Student: The target is the pyridoxamine 5'-phosphate oxidase putative domain-containing protein from Pseudomonas alcaligenes, or perhaps one domain of it.
Target sequence: MDALSLDEELADFISQGALIRLASATATGVPDLCFGLACFVDPARQRLRVAFDERQAGAVLQLAVQGGRAALVFSDPVSHRTVQIKTRDARLGGVAGSELAEIARRVSLANRRLDLIGFGDPFASTLNGYEPERLVFLHCGIHALFDQTPGPNAGKALAGAP
Starting nanobody, numbered straight along the chain: QVQLQESGGGLVQAGGSLRLSCAASGRTFTLLVMGWFRQAPGKEREFVAAIFRIGDTTNYADSVKGRFTISRDNAKNTVYLQMNSLKPEDTAVYYCAASDEYYPGAEYQYWGQGTQVTVSS

This is the structural model for those sequences.
């Protein structure tokens, strides 16, 4: 199978202020969820690096890496546009000090979008709060891509079909 | 590049204690795993203890459980190994190891030069 890539518009959507959730299942099949902070897309638009605060996200991150299977959900709280990316190759990586400013800038974009619908501070800073020294990256490729925007197209495969 | 420097080794009598330190320097990457290995003369290097940044989860070799404690100081990028109730069979060169990646089957990427621990009878 060839590596999937995002089109440029979709790469911009997930990297510039979308709300991020990561889902993985426990051994008993009960899903667990955590919040991501910022998504970085590589130049080929085939790989993602998603920042998380490990205190909040650690349990879900460990499930994702151990099983290799996880789902990332990106949403715009204003338009309700929602895209799901499934992955099979999740791994953890460290965060460089030089990346902290850009992570903060992208978190601010997400907080501003929450503010537009009346969910500004303190809600936004509580939802997307983090300690810089606790940041980790989830690295992953794209196994499948789905439109999950509420409406008649919810669940439709965009790429990497079943 | 990440460089690891161990300290705190030495000679101690059986039943005694030592504390090893390992400081990471170089690139300022988050280290996800830091740990200790040891190698006695004529033996293969063996795992002693590791601490995973996420949840501060620790893992120990059976031979050291209850006697050794691994900990870390995030602000200093330093890992410690508190070794209590030392036995002559703990005599070895102790190596610090670390990685800024984690996935099943990942290897340690960075290794220190080692520090000698000698436990006399």
């Amino acid at each position: 199978m060839d590596a999937l890539s995002l089109d440029e518009e979709l790469a911009d959507f997930i990297s510039q202020g979308a709300l991020i959730r990561l889902a993985s299942a426990t051994a008993t099949g009960v899903p667990d969820l955590c919040f991501g902070l910022a998504c970085f897309v590589d130049p080929a638009r085939q790989r993602l690096r998603v920042a998380f605060d490990e205190r909040q996200a650690g349990a879900v991150l460990q499930l994702a890496v151990q099983g290799g299977r996880a789902a990332l959900v990106f949403s715009d709280p204003v338009s309700h546009r929602t895209v799901q990316i499934k992955t099979r190759d999740a791994r953890l990586g460290g965060v460089a000090g030089s990346e902290l400013a850009e992570i903060a800038r992208r978190v601010s974009l997400a907080n501003r979008r929450l503010d537009l619908i009346g969910f500004g501070d303190p809600f936004a800073s509580t939802l997307n709060g983090y300690e810089p020294e606790r940041l980790v990256f989830l690295h992953c490729g794209i196994h499948a891509l789905f439109d999950q925007t509420p409406g008649p197209n919810a669940g439709k495969a965009l790429a990497g079909a079943p | 590049q990440v460089q690891l420097q161990e300290s705190g080794g030495g000679l101690v009598q059986a039943g005694g204690s030592l504390r090893l330190s390992c400081a990471a320097s170089g690139r300022t990457f988050t280290l996800l795993v830091m740990g200790w290995f040891r190698q006695a003369p004529g033996k293969e290097r063996e795992f002693v203890a590791a601490i995973f940044r996420i949840g501060d989860t620790t893992n120990y070799a059976d031979s050291v459980k209850g006697r050794f404690t691994i900990s870390r100081d995030n602000a200093k990028n330093t890992v410690y190994l508190q070794m209590n109730s030392l036995k002559p069979e703990d005599t070895a060169v102790y190596y610090c190891a670390a990685s800024d990646e984690y996935y099943p089957g990942a290897e340690y990427q960075y290794w220190g030069q080692g520090t000698q621990v000698t436990v006399s009878s």
All the structures are modelled, and every verdict on binding is a prediction computed from the modelled interface, not a measurement.

Student: The first trial is L32G. Leu32 is in the binder's CDR1 and packs against the target's Leu92 and Gly93. Would you tag the mutation better, worse or a tie?

Tutor: Worse, and by a wide margin, in the prediction. The model finds no reliable placement for the variant, so there are no new contacts to read. Glycine has no side chain to offer Leu92, and losing that hydrophobic surface is a likely reason. The starting design remains the best design so far.

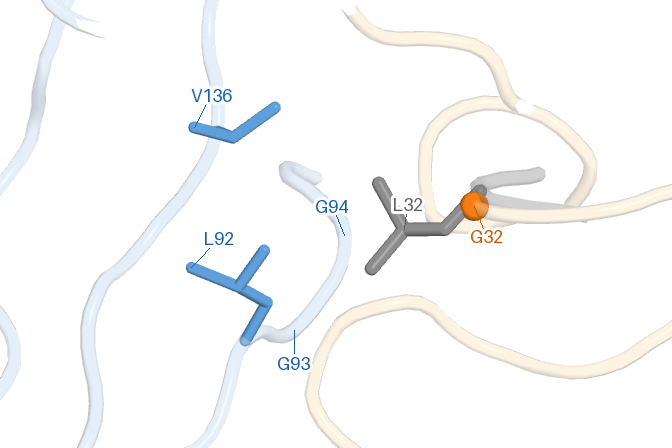
L32G laid onto the earlier design's pose, with the old side chain gray, the new residue orange and the target's Leu92, Gly93, Gly94 and Val136 blue. These views use one predicted model apiece and draw its polar contacts as dashes; a bond that most other predictions lack is treated as absent in the text.

Student: Next is T30S, also in CDR1. Thr30 packs on the target's Gly94. Is the serine variant predicted to be the better binder?

Tutor: No, it is predicted far worse. Again the model gives no dependable pose. Serine keeps the hydroxyl but lacks threonine's methyl group, so the lost packing may matter, though that seems a small change for so large a drop. The starting design still stands.

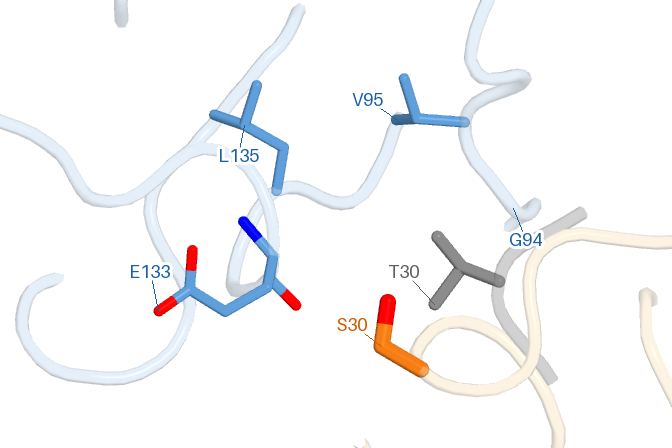
T30S laid onto the earlier design's pose, with the target's Gly94, Val95, Glu133 and Leu135.

Student: Now CDR3, with D100Y. Asp100 and the target's Gly94 share a hydrogen bond between their backbones. Is the binder improved by tyrosine there?

Tutor: It appears not; predicted binding worsens greatly, and the variant's pose can't be trusted. The recorded bond doesn't use the aspartate side chain, so the contacts alone don't explain the loss. Perhaps the much bulkier tyrosine disturbs this close approach to Gly94. The starting design is kept.

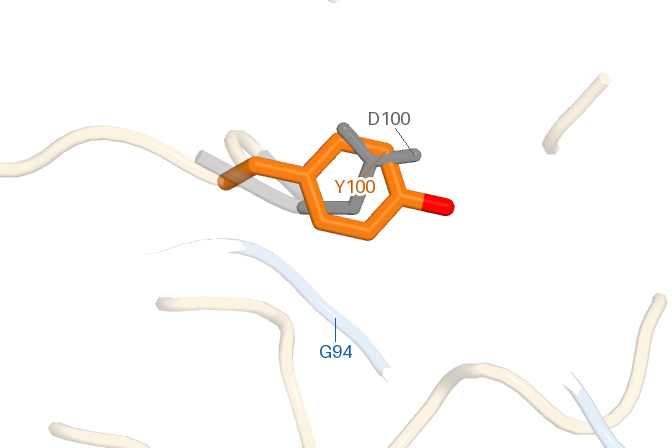
D100Y laid onto the earlier design's pose, with the target's Gly94.

Student: Back to position 32, this time with L32F. The leucine packs on the target's Leu92 and Gly93, and phenylalanine is hydrophobic too. Does the binder attach better than before?

Tutor: No, it is predicted to attach far less well. There is no trustworthy set of contacts for Phe32. Since the hydrophobic character is kept, the larger aromatic ring may simply suit this spot poorly. The best design so far is unchanged.

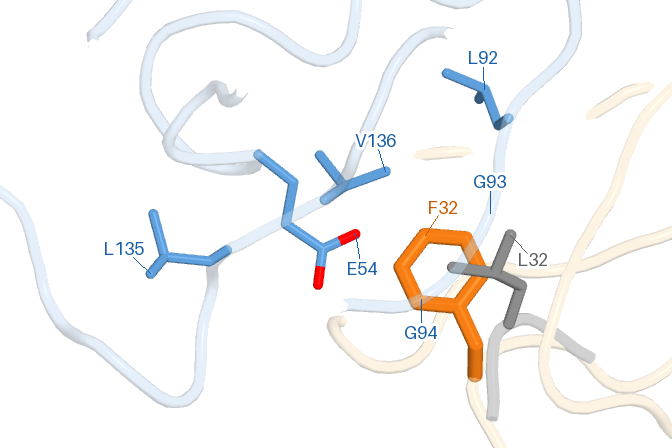
L32F, with the target's Glu54, Leu92, Gly93, Gly94, Leu135 and Val136.

Student: And D100F? It starts from the same Asp100, with its backbone-to-backbone hydrogen bond to the target's Gly94. Better, worse or a tie?

Tutor: Worse, again by a large predicted margin, with no clear pose for the variant. Like tyrosine, phenylalanine swaps a small, charged side chain for a bulky aromatic one. Either the added size or the lost charge could be to blame; the trial can't separate them. The starting design carries on.

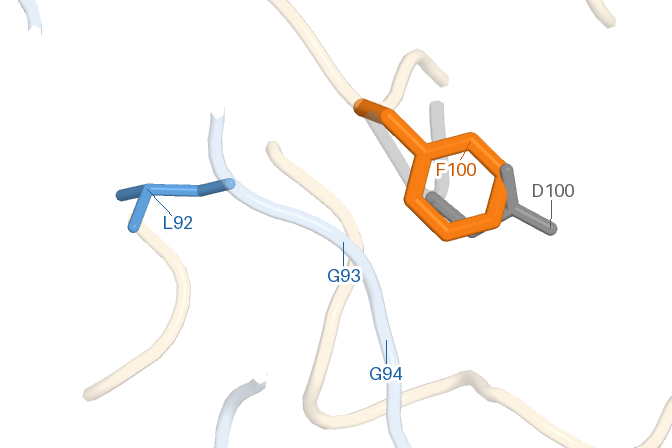
D100F laid onto the earlier design's pose, with the target's Leu92, Gly93 and Gly94.

Student: Next, L32Y. The old residue is still Leu32, against the target's Leu92 and Gly93. Is tyrosine predicted to be the better choice?

Tutor: No, predicted far worse. The model can't place this variant with confidence either. Tyrosine brings a large ring plus a polar hydroxyl, and the size alone could be a problem, as with phenylalanine. Leu32 stays.

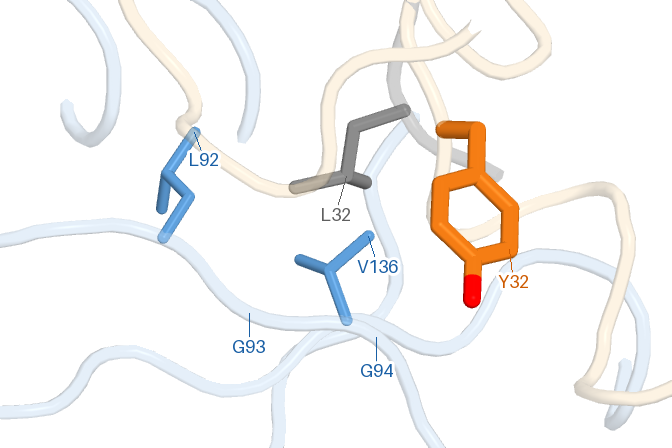
L32Y laid onto the earlier design's pose, with the target's Leu92, Gly93, Gly94 and Val136.

Student: L32W puts the largest side chain of all in place of that leucine and its packing on Leu92 and Gly93. Is the binder improved?

Tutor: It appears not; the prediction is far worse, and no firm contacts emerge for Trp32. The result fits the idea that this position has limited tolerance for bulk. The starting design is still the best design so far.

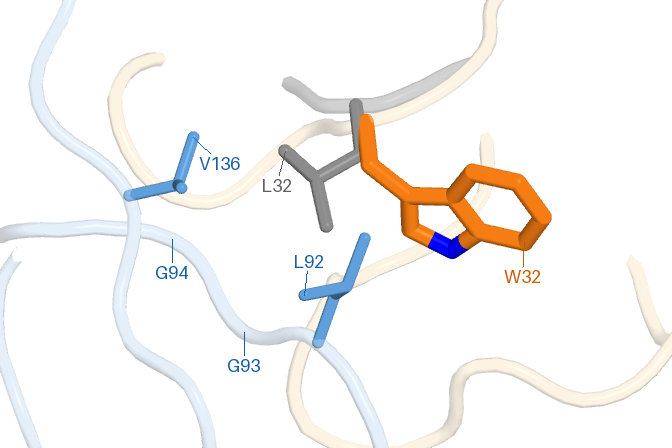
L32W laid onto the earlier design's pose, with the target's Leu92, Gly93, Gly94 and Val136.

Student: Y103F is subtler. Tyr103, in CDR3, packs on the target's Arg91, and the mutation removes only its hydroxyl. Does the binder attach better afterwards?

Tutor: No, the prediction is that it attaches far less well, and its interface can't be read reliably. Phenylalanine could still pack on Arg91, so the recorded contact doesn't explain the result. The lost polarity is the obvious suspect, but no more than that. Tyr103 is retained.

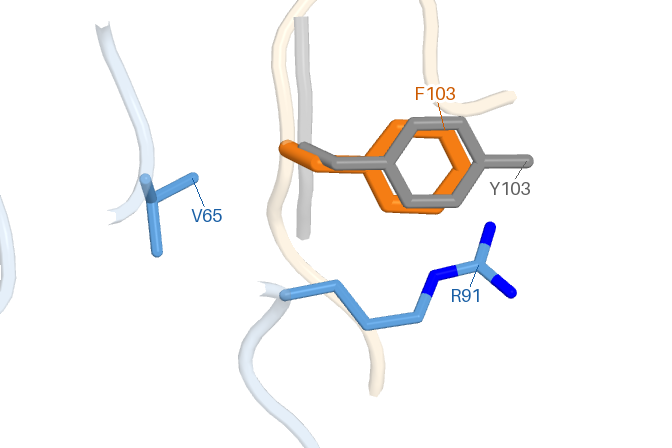
Y103F, with the target's Val65 and Arg91.

Student: Now CDR2, with F52T. Phe52 packs on the target's Gln62. How would you tag threonine?

Tutor: Worse, far worse as predicted, with no settled pose. Threonine is smaller and more polar, so it probably offers less hydrophobic surface for packing. The starting design holds its place.

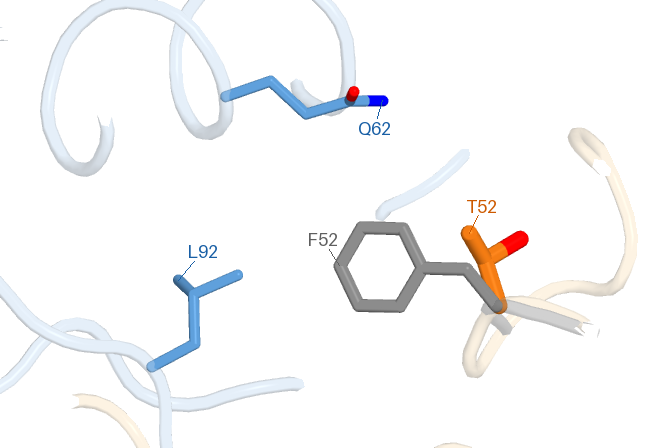
F52T laid onto the earlier design's pose, with the target's Gln62 and Leu92.

Student: Y102W is in CDR3. Tyr102 packs on the target's Val65 and Leu92, and its backbone hydrogen-bonds to the backbone of Leu92. Is tryptophan predicted to be better?

Tutor: No, predicted worse, though the drop isn't ranked as severe as the earlier ones. The variant's contacts remain uncertain. Tryptophan is bulkier and lacks tyrosine's hydroxyl; either difference might hurt. Tyr102 stays.

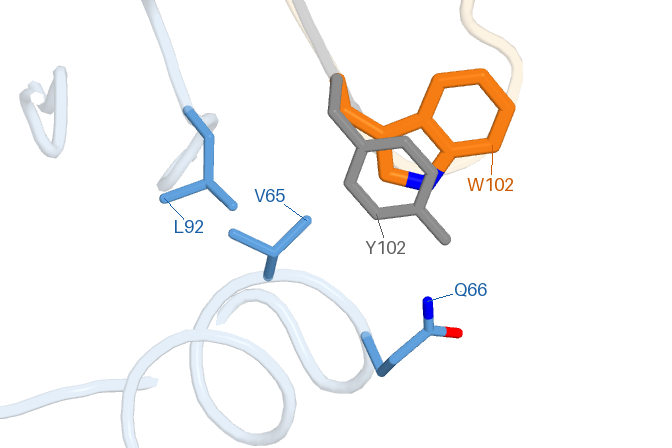
Y102W, with the target's Val65, Gln66 and Leu92.

Student: Position 52 again, now F52L. Phe52 packs on the target's Gln62. Does leucine improve the binder?

Tutor: It appears so: the variant is predicted better and becomes the best design so far. Leu52 still packs on Gln62. Nearby, the binder's Arg53 gives up its hydrogen bond to the backbone of the target's Glu133, but gains one to the backbone of Leu135, along with packing and a salt bridge to Glu54. Leucine is smaller than phenylalanine yet still hydrophobic, which may leave Arg53 freer to pair with that opposite charge.

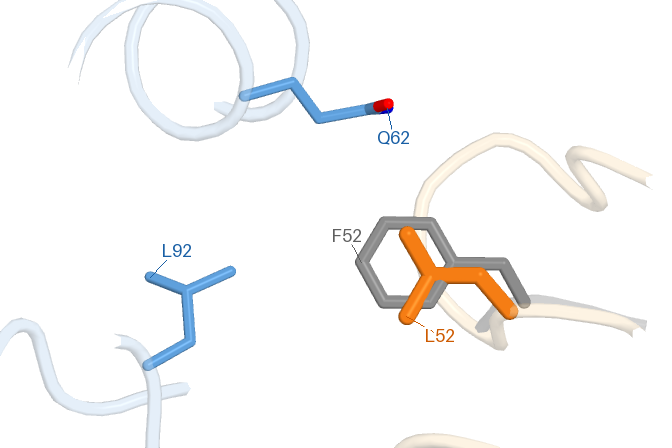
F52L, with the target's Gln62 and Leu92.

Student: Working from the F52L design, I54V trims Ile54 in CDR2. That isoleucine packs on the target's Glu54, Gly58, Gln62 and Val136, and its backbone hydrogen-bonds to Gln62. Does the binder attach better with valine?

Tutor: No, it is predicted to attach less well. Val54 keeps the backbone bond to Gln62 and adds one to Glu54. It packs on Glu54, Gly58, Leu61, Leu92 and Val136, but no longer on Gln62. That list looks no poorer than before, so the contacts don't explain the loss; valine's smaller size may play a part. The F52L design is kept.

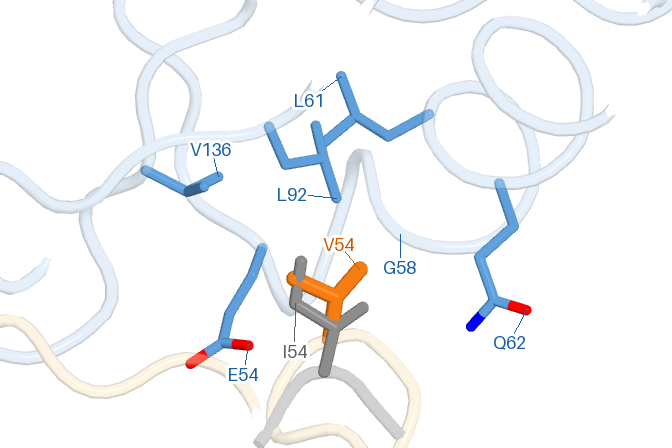
I54V, with the target's Glu54, Gly58, Leu61, Gln62, Leu92 and Val136.

Student: D100Y returns, now in the F52L design. Asp100 still shares its backbone-to-backbone hydrogen bond with the target's Gly94. Better, worse or a tie in this new setting?

Tutor: Worse, and again far worse by prediction, without a dependable pose. Leu52 doesn't rescue the mutation. The bulk of tyrosine remains a plausible cause, and the best design so far is still the one with F52L.

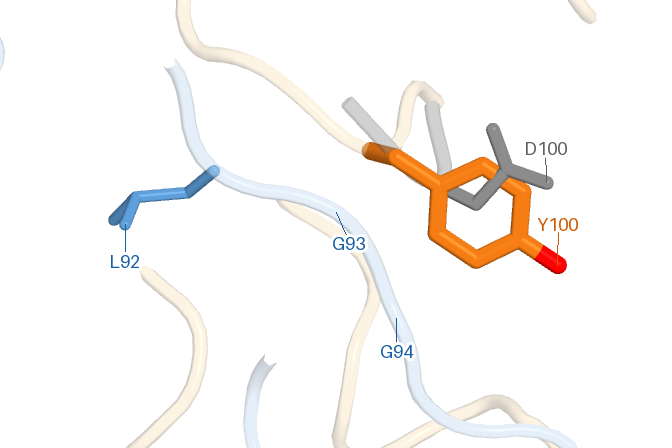
D100Y laid onto the earlier design's pose, with the target's Leu92, Gly93 and Gly94.

Student: G55R is next, in CDR2. In the F52L design, Gly55 has no steady contact with the target. Is arginine predicted to be the better residue?

Tutor: Yes, predicted better, so G55R joins F52L in the best design so far. Arg55 packs on the target's Gly58 and Ala59 and hydrogen-bonds to Gln62, while Ile54 loses its backbone bond to Gln62. A long, polar side chain probably gains contacts that glycine, having no side chain, can't make.

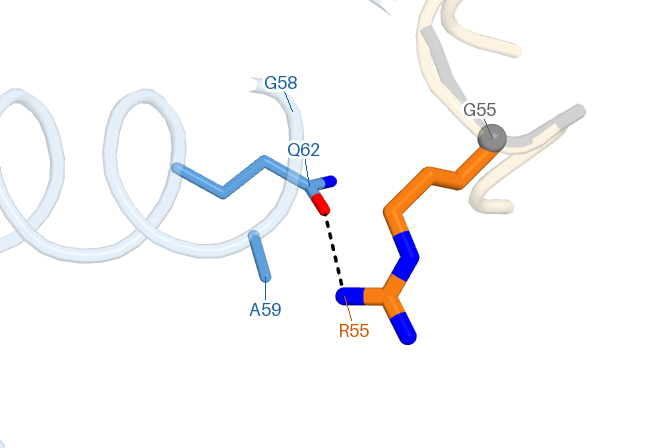
G55R, with the target's Gly58, Ala59 and Gln62.

Student: From that design, F29R changes CDR1. Phe29 packs on the target's Val95, Pro132 and Glu133. Is the binder improved by trading the aromatic ring for a positive charge?

Tutor: It appears so, and the predicted gain is large. F29R is carried forward. Yet Arg29 is seen packing only on Ala96, so the contacts don't account for the improvement. A positive charge near the acidic Glu133 may help, but the model shows no salt bridge between them.

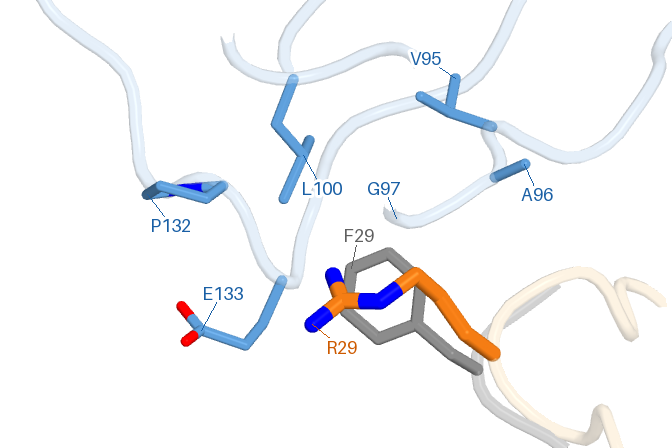
F29R, with the target's Val95, Ala96, Gly97, Leu100, Pro132 and Glu133.

Student: Which design is the overall best, then?

Tutor: The one carrying F52L, G55R and F29R, predicted far better than the start, with a confidently modelled interface: QVQLQESGGGLVQAGGSLRLSCAASGRTRTLLVMGWFRQAPGKEREFVAAILRIRDTTNYADSVKGRFTISRDNAKNTVYLQMNSLKPEDTAVYYCAASDEYYPGAEYQYWGQGTQVTVSS

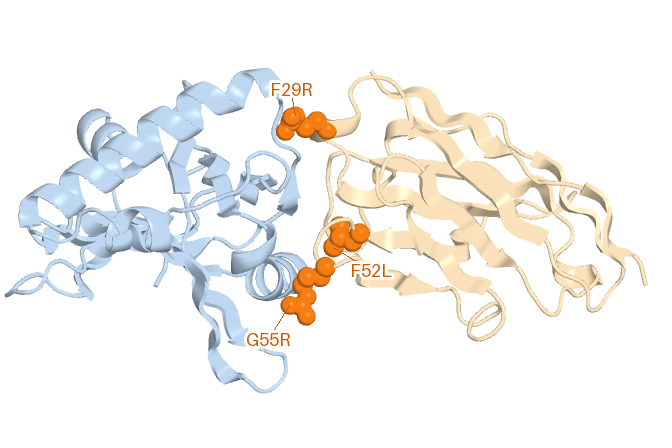
The whole final complex, with the target pale blue, the binder pale orange and the side chains that differ from the start as orange spheres.

Student: So what does this target want from a binder?

Tutor: The predictions favor a medium-sized hydrophobic residue at 32, facing the target's Leu92 to Gly94: leucine outranks glycine and all three aromatics tried. Next to it, keep Thr30, since even serine is predicted far worse.

In CDR3, keep Asp100 beside Gly94 and avoid large aromatics there. Keep Tyr102 against Val65 and Leu92, and Tyr103 against Arg91; tryptophan and phenylalanine, respectively, are predicted to be poorer substitutes. Glu101 also forms a salt bridge with Arg91 in the final model, but no trial tests it.

In CDR2, position 52 favors leucine over phenylalanine, and both over threonine, so hydrophobic but not too large is a fair guide. Keep Ile54 rather than valine. Arg53 pairs with the acidic Glu54, though it was never mutated itself. At 55, a long side chain that can reach Gln62 is favored over glycine.

At 29, arginine is strongly favored over phenylalanine, for reasons the contacts leave open. Above all, be wary of adding bulk at 32 or 100, and don't assume that a small change is a safe one: T30S and Y103F are both predicted to cost a great deal.